Mutating an antibody Fv against bacterial acylphosphatase

Target, bacterial acylphosphatase: MAERRCWFVSGRVQGVWFRECTRREAERLGGLTGWVKNLPDGRVQVLAEGATDRLDALRLFLGEGPDLAAVERVMEASPPTTAGLEGFRVTG

Starting Fv, numbered sequentially along each chain: VH: EVQLQQSGAELVKAGASVKLSCPASGLTITKHSSHWVKQRPEQGLEWIGRIYGFSGSTKFDPKFQGKATITADTSSNTAYLQLSSLTSEDTAVYYCARGTHKGFKYWGQGTTLTVSS VL: DIQMTQSSSSFSVSLGDRVTITCKATEDINEFLAWYQQKPGSAPRLLISGASKLKTGVPSRFSGSGSGKDYTLSITSLQTEDVATYYCQQYRYGPLTFGGGTKLEIK

Modelled complex:
Amino acid sequence: MAERRCWFVSGRVQGVWFRECTRREAERLGGLTGWVKNLPDGRVQVLAEGATDRLDALRLFLGEGPDLAAVERVMEASPPTTAGLEGFRVTG
Amino acid sequence: EVQLQQSGAELVKAGASVKLSCPASGLTITKHSSHWVKQRPEQGLEWIGRIYGFSGSTKFDPKFQGKATITADTSSNTAYLQLSSLTSEDTAVYYCARGTHKGFKYWGQGTTLTVSS
Amino acid sequence: DIQMTQSSSSFSVSLGDRVTITCKATEDINEFLAWYQQKPGSAPRLLISGASKLKTGVPSRFSGSGSGKDYTLSITSLQTEDVATYYCQQYRYGPLTFGGGTKLEIK
Repeated sequence: MAERRCWFVSGRVQGVWFRECTRREAERLGGLTGWVKNLPDGRVQVLAEGATDRLDALRLFLGEGPDLAAVERVMEASPPTTAGLEGFRVTG
Repeated sequence: EVQLQQSGAELVKAGASVKLSCPASGLTITKHSSHWVKQRPEQGLEWIGRIYGFSGSTKFDPKFQGKATITADTSSNTAYLQLSSLTSEDTAVYYCARGTHKGFKYWGQGTTLTVSS
Repeated sequence: DIQMTQSSSSFSVSLGDRVTITCKATEDINEFLAWYQQKPGSAPRLLISGASKLKTGVPSRFSGSGSGKDYTLSITSLQTEDVATYYCQQYRYGPLTFGGGTKLEIK
């Protein structure tokens, strides 16, 4: 059963290839749609939709990020209501 | 330095329950998944199940449904495995491991469980 | 559930040999494949993840390859410290299953 989740990732997470590595991991896992973007406050926001075990695996990645990142916190929040998602994209 | 220091060997009677612990240092339980793996004497590795520290969500191999319970305590940074209704088939070494998106990088030293009749 | 098969349970080997260990999944695991080395009395050690990514500190004589359902671990120029049991594991979908293991023994 598909569900939608939204996460905010804080720490040293911008300028370290975080968004692109998130996109690649989502593609590797398969069965995920959504997006990842940088926020003006220095966080990264991720929206993902898919099966629970795929979402949990993506969340596991977000806790570490790419080698250059230093993730301090991953906070789950209510997902925005967005029209149909296609693929997994970097949007900002 | 990462260390998963598993609890010591256990000798228990058939029919009883046991709870094995895997406290960690150098890792935060909420950042990774915690896994338990069984290895009977001269046998291969069997994945029992896992818990995600960030959500408390568990999943088990069907062979261990009803036999195994996995919990985590974030304040003590410890994962636990409870085995119930013990039989001689449960005699094994039990490993804890911490999983990342790149596999099981960190392993405990193993806890030997012996089930006596 | 995904089952993992290692076709050989043991190999008799000599120092300096090139050894190839195979692992087959019952469905596509998209390179979510790890290889572990285990010596008697010790916990498994992660050698390779992502089918081909050597972990830090693992000698370069180890390599992994494969895609889809079929994967291999290769050891070139076998050393004495490589005598161990090797397990594959898929980690794409739970349950996260191991292969049955392949033990290397010196002739």

All structures and binding effects here are predicted by a model, and none is measured.

Step 1 is heavy Thr30→His / light Arg92→His. The threonine grazes target Arg59, and the arginine hydrogen-bonds to the target's Leu29 backbone. Our model estimates that binding stays about the same, so the starting Fv remains the working design. Heavy His30 still grazes Arg59, while light His92 bonds through its backbone to target Arg54, perhaps offsetting the lost bond.

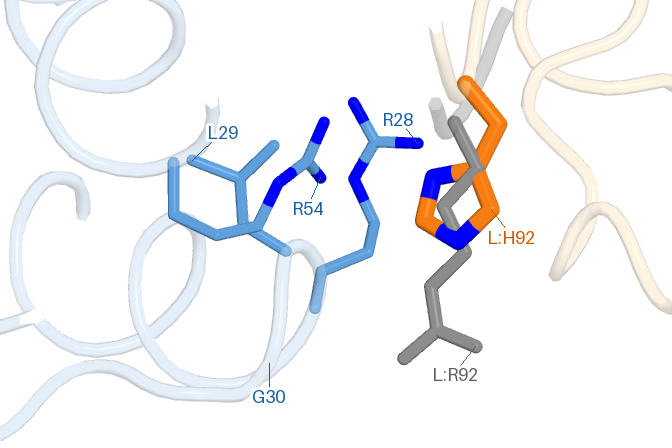
Light Arg92→His near target Leu29 and Arg54, with the old side chain gray, the new one orange and target residues blue. Here and below, any dashes link polar atoms that lie close in one sampled model; the text counts only contacts that most of the models share.

Step 2 is heavy Lys102→Gly / light Asn30→Trp. The lysine forms a salt bridge with target Asp67, and the asparagine hydrogen-bonds to the target's Arg28 backbone. Predicted binding falls steeply, and both mutations are dropped. The model cannot place this variant reliably. Glycine cannot pair with an acid, and tryptophan may crowd the site; either could be responsible.

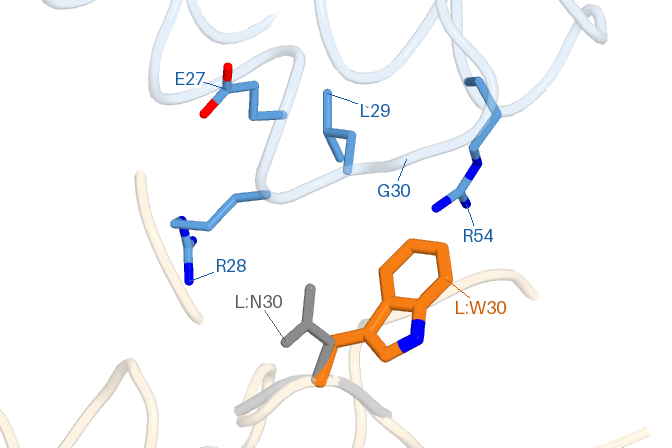
Light Asn30→Trp, overlaid on the earlier pose, near target Arg28 and Leu29.

Step 3 is heavy Tyr52→His / light Asn30→Asp. The tyrosine rests against target Asp56, and the asparagine bonds to the Arg28 backbone. Against the working design, predicted affinity stays near baseline, and neither is kept. The Fv docks differently, with heavy His52 on target Leu60 and light Asp30 making no lasting contact, so this says little about the original pose.

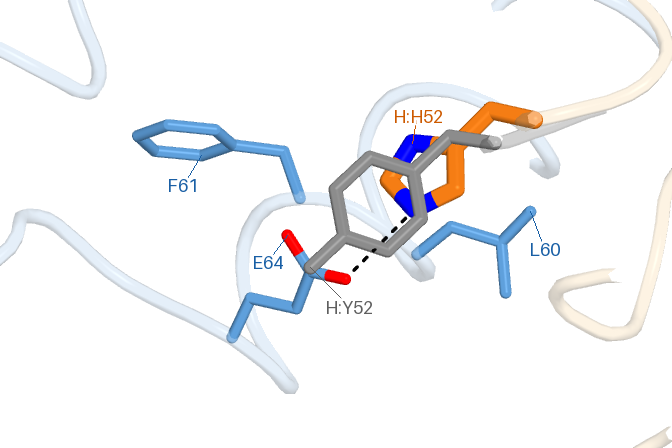
Heavy Tyr52→His near target Leu60, Phe61 and Glu64, with the old binder overlaid on the new pose.

Step 4 is light Gly50→Gln / Tyr93→Asn. The glycine has no lasting contact, and the tyrosine lies against target Arg54. Our model estimates stronger binding, making this the working design. Gln50 reaches target Arg28, and Asn93 hydrogen-bonds to Arg54; amides plausibly suit these arginines because they accept hydrogen bonds without adding charge. Heavy Thr30 also gains a backbone bond to target Arg59, and heavy Lys31 leaves target Gly63 and Glu64 to bond with the Val71 backbone.

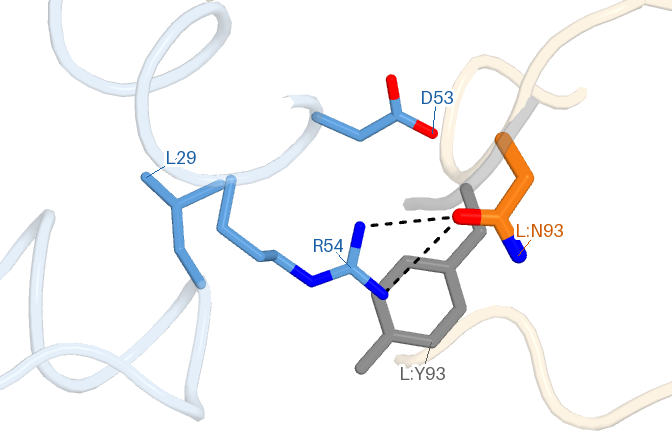
Light Tyr93→Asn near target Leu29, Asp53 and Arg54.

Step 5 is heavy Thr30→Ser / heavy Gly99→Asp / light Asn30→Asp. The threonine's backbone bonds to target Arg59, the glycine grazes Leu60, and the asparagine bonds to the Arg28 backbone. The predicted direction for binding is sharply downward, and all are discarded. No dependable pose emerges. Light Asp30 was tolerated earlier, albeit in another pose, so a charge beside greasy Leu60 is one suspect.

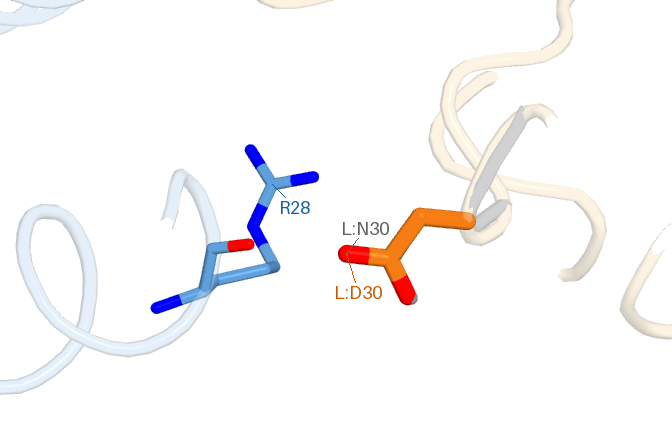
Light Asn30→Asp, overlaid on the earlier pose, near target Arg28.

Step 6 is light Asn30→Tyr / Phe32→Gln. The asparagine bonds to the target's Arg28 backbone, and the ring covers Arg28 and Leu29. Relative to the working design, predicted affinity is far lower, so nothing carries forward. Both replacements only brush Arg28, and light Gln50, Arg92 and Asn93 lose contacts too. The original pair probably helps seat the whole light chain.

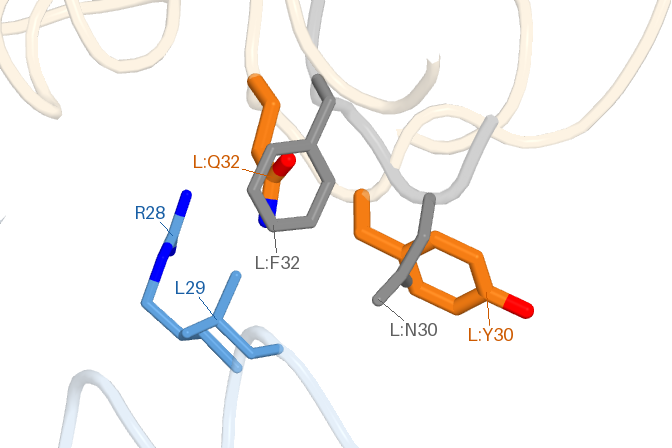
Light Asn30→Tyr / Phe32→Gln near target Arg28 and Leu29.

Step 7 is heavy Phe54→Glu / Lys102→Asn. The ring lies on target Arg59 and Leu60, and the lysine pairs with Asp67. Our model estimates much weaker binding, and the working design stands. The pose is uncertain. Replacing a hydrophobic ring with an acid near target Asp56 could be costly, as could losing the salt bridge.

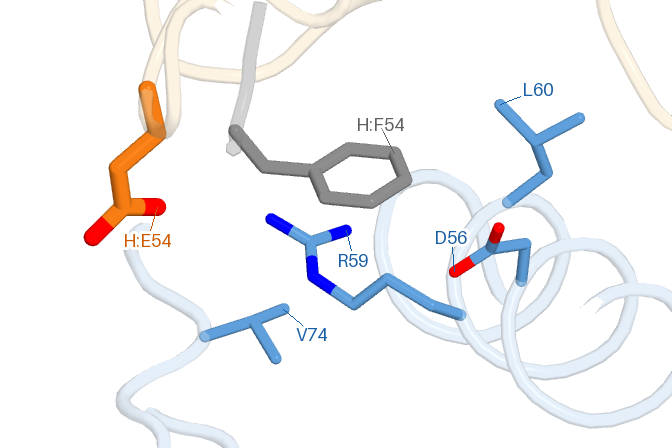
Heavy Phe54→Glu, overlaid on the earlier pose, near target Asp56, Arg59 and Leu60.

Step 8 is heavy Lys31→Tyr / Phe54→Tyr / Thr100→Asn. The lysine bonds to the target's Val71 backbone, the ring covers Arg59 and Leu60, and the threonine touches Glu64. Computed binding heads steeply down, and the mutations are set aside. With no trustworthy pose, contacts cannot show which mutation matters.

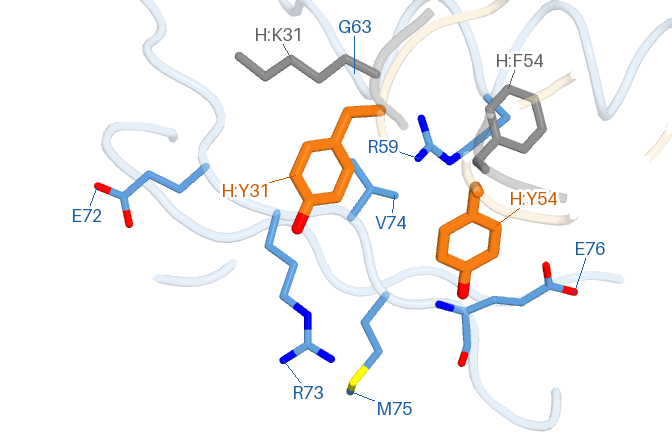
Heavy Lys31→Tyr / Phe54→Tyr, overlaid on the earlier pose, near target Arg59, Gly63 and Arg73.

Step 9 is heavy Gly99→Tyr / light Gln50→Arg. The glycine grazes target Leu60, and the glutamine touches Arg28. Compared with the working design, expected affinity drops greatly, and neither is retained. The model finds no convincing placement. Light Arg50 may repel Arg28, or the rigid tyrosine may not fit.

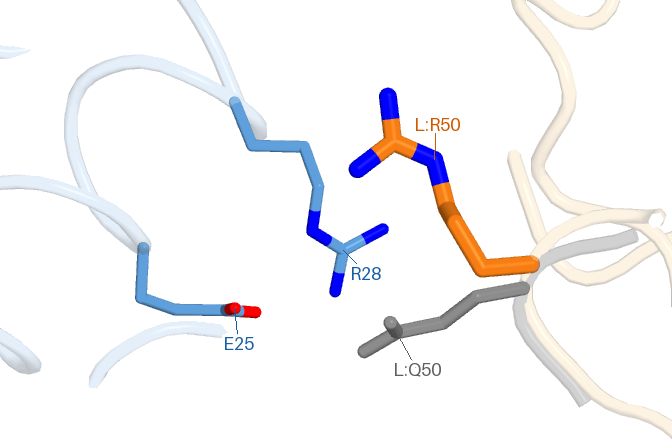
Light Gln50→Arg, overlaid on the earlier pose, near target Glu25 and Arg28.

Step 10 is heavy Phe54→Trp / light Phe32→Tyr. The heavy ring covers target Arg59 and Leu60, the light ring Arg28 and Leu29. Our model estimates improved binding, and both join the working design. Each keeps its packing, and light Tyr32 adds hydrogen bonds to target Glu25 and the Leu29 backbone, though light Gln50 loses touch with Arg28. The added hydroxyl and the broader tryptophan may both contribute.

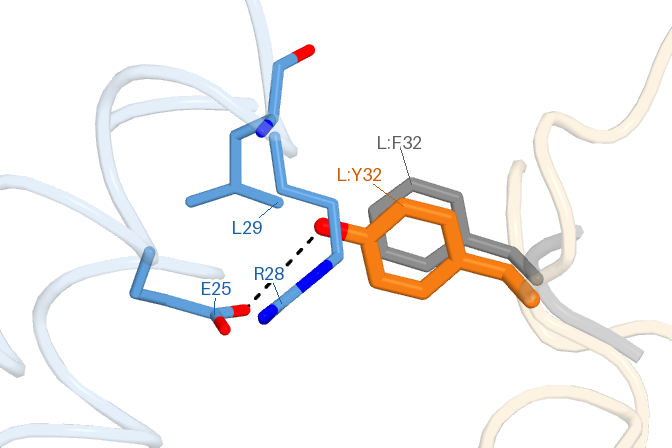
Light Phe32→Tyr near target Glu25, Arg28 and Leu29.

Step 11 is heavy Ser33→Met / Thr100→Tyr. The serine grazes target Leu60, and the threonine sits against Glu64. The forecast for binding is strongly downward, and the pair is dropped. No reliable pose results, possibly because larger side chains crowd this target helix.

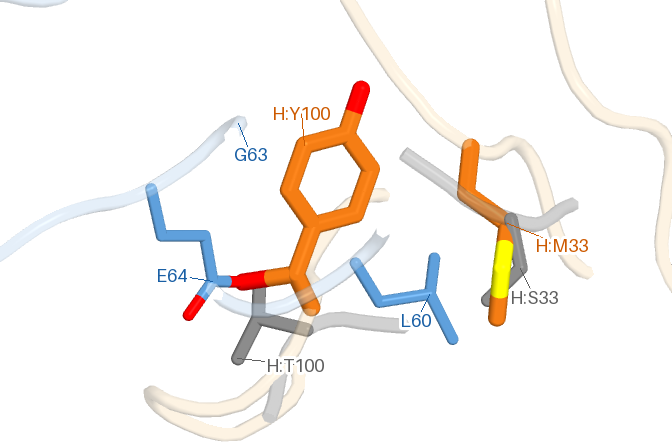
Heavy Ser33→Met / Thr100→Tyr near target Leu60, Gly63 and Glu64.

Step 12 is heavy His101→Gly / light Tyr32→His. The histidine rests on target Phe61, while the tyrosine covers Arg28 and Leu29 and bonds to Glu25 and the Leu29 backbone. With the working design as baseline, predicted affinity is lower, and neither stays. Heavy Gly101 only skims Leu60 and Phe61, and light His32 keeps its contacts except the Leu29 bond. These losses apparently outweigh new bonds from heavy Lys102 and light Arg92 to the target backbone.

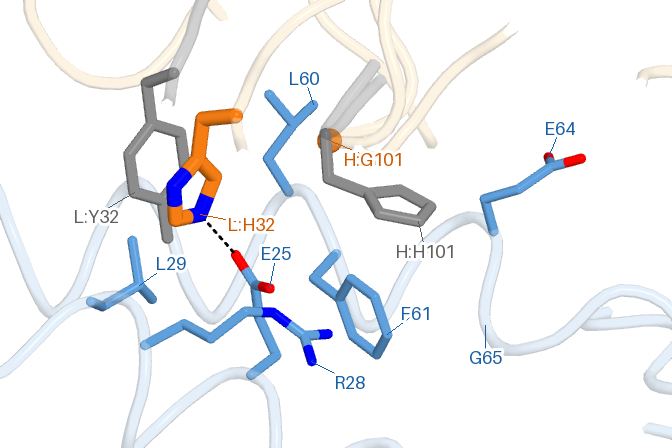
Heavy His101→Gly / light Tyr32→His near target Glu25, Leu29 and Phe61.

Step 13 is heavy Ser33→Ala / heavy Trp54→Phe / light Tyr32→Phe. The serine grazes target Leu60, the tryptophan covers Arg59 and Leu60, and the tyrosine packs and bonds around Glu25, Arg28 and Leu29. Our model estimates diminished binding, so the working design holds. Heavy Ala33 still grazes Leu60 and both rings still pack, but light Phe32 makes neither hydrogen bond, and heavy Lys105 loses a salt bridge to target Glu64. This fits a role for the hydroxyl without isolating it.

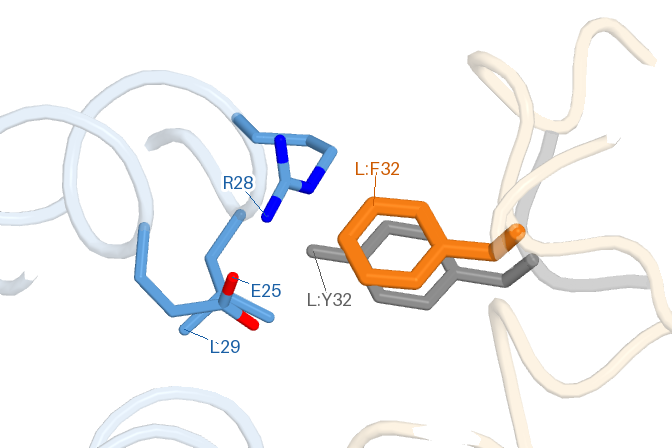
Light Tyr32→Phe near target Glu25, Arg28 and Leu29.

Step 14 is heavy Lys31→Leu / Ser33→Ala / Gly99→Gln. The lysine bonds to the target's Val71 backbone, and the other two graze Leu60. Predicted binding moves upward, and all three enter the working design. Leu31 nestles against target Gly63, Val71, Glu72 and Arg73 and bonds through its backbone to Arg59. Gln99 packs against Leu60, which Ala33 only brushes. Heavy Thr100 and His101 gain hydrogen bonds to target Glu64 as heavy His32 lets go. Fuller packing is the likely benefit, with neutral, flexible glutamine perhaps fitting where aspartate and tyrosine may not.

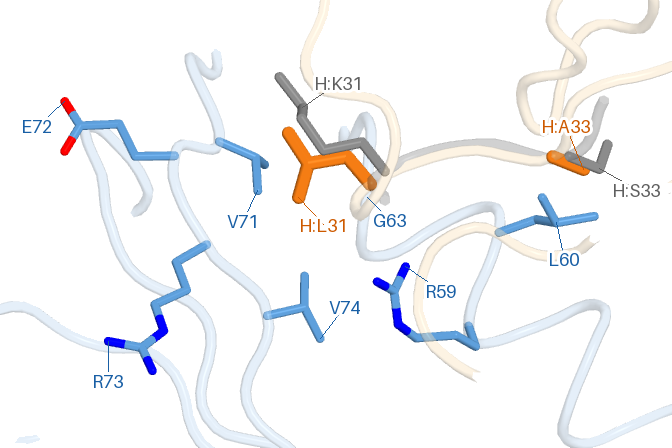
Heavy Lys31→Leu / Ser33→Ala near target Leu60, Gly63, Val71 and Arg73.

Step 15 is heavy Leu31→Ile / light Glu31→Gly. The leucine touches target Arg59, Gly63 and Val71 through Arg73, and the glutamate forms a salt bridge with Arg28. Set against the working design, modelled affinity declines, and both are discarded. Heavy Ile31, branched closer to its backbone, loses Val71 and Glu72, while light Gly31 has no lasting contact. Either loss could account for the decline.

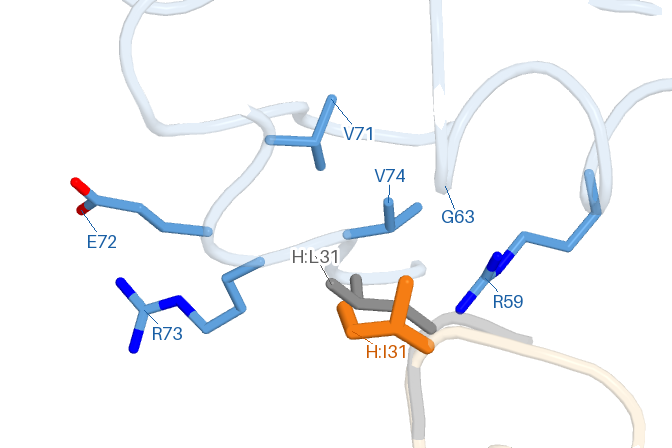
Heavy Leu31→Ile near target Gly63, Val71, Glu72 and Arg73.

The best design comes from step 14, with a confidently modelled interface and far better predicted binding than the start. It carries heavy Lys31→Leu / Ser33→Ala / Phe54→Trp / Gly99→Gln and light Phe32→Tyr / Gly50→Gln / Tyr93→Asn.

Final Fv: VH: EVQLQQSGAELVKAGASVKLSCPASGLTITLHASHWVKQRPEQGLEWIGRIYGWSGSTKFDPKFQGKATITADTSSNTAYLQLSSLTSEDTAVYYCARQTHKGFKYWGQGTTLTVSS VL: DIQMTQSSSSFSVSLGDRVTITCKATEDINEYLAWYQQKPGSAPRLLISQASKLKTGVPSRFSGSGSGKDYTLSITSLQTEDVATYYCQQYRNGPLTFGGGTKLEIK

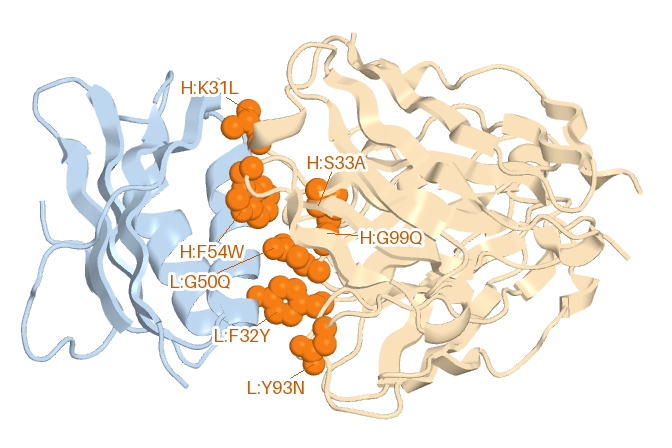
The final complex, with the target pale blue, the binder pale orange and side chains that differ from the start as orange spheres.

In the heavy chain, the predictions favor leucine at 31 against the target's Val71–Arg73 strand, with tryptophan at 54 and glutamine at 99 on target Leu60. They favor keeping Thr100 and His101 around target Glu64 and Phe61, and Lys102 and Lys105 opposite Asp67 and Glu64.

In the light chain, they favor tyrosine at 32, able both to cover target Arg28 and Leu29 and to bond with Glu25. Asn30, Glu31 and Gln50 supply polar or acidic partners for target Arg28, and Asn93 does so for Arg54.

Since every mutation came with others, the cautions are tentative. The predictions disfavor variants that remove the salt bridges, give up the rings at heavy 54, heavy 101 or light 32, put bulky residues at heavy 33, heavy 100 or light 30, or place a positive charge at light 50.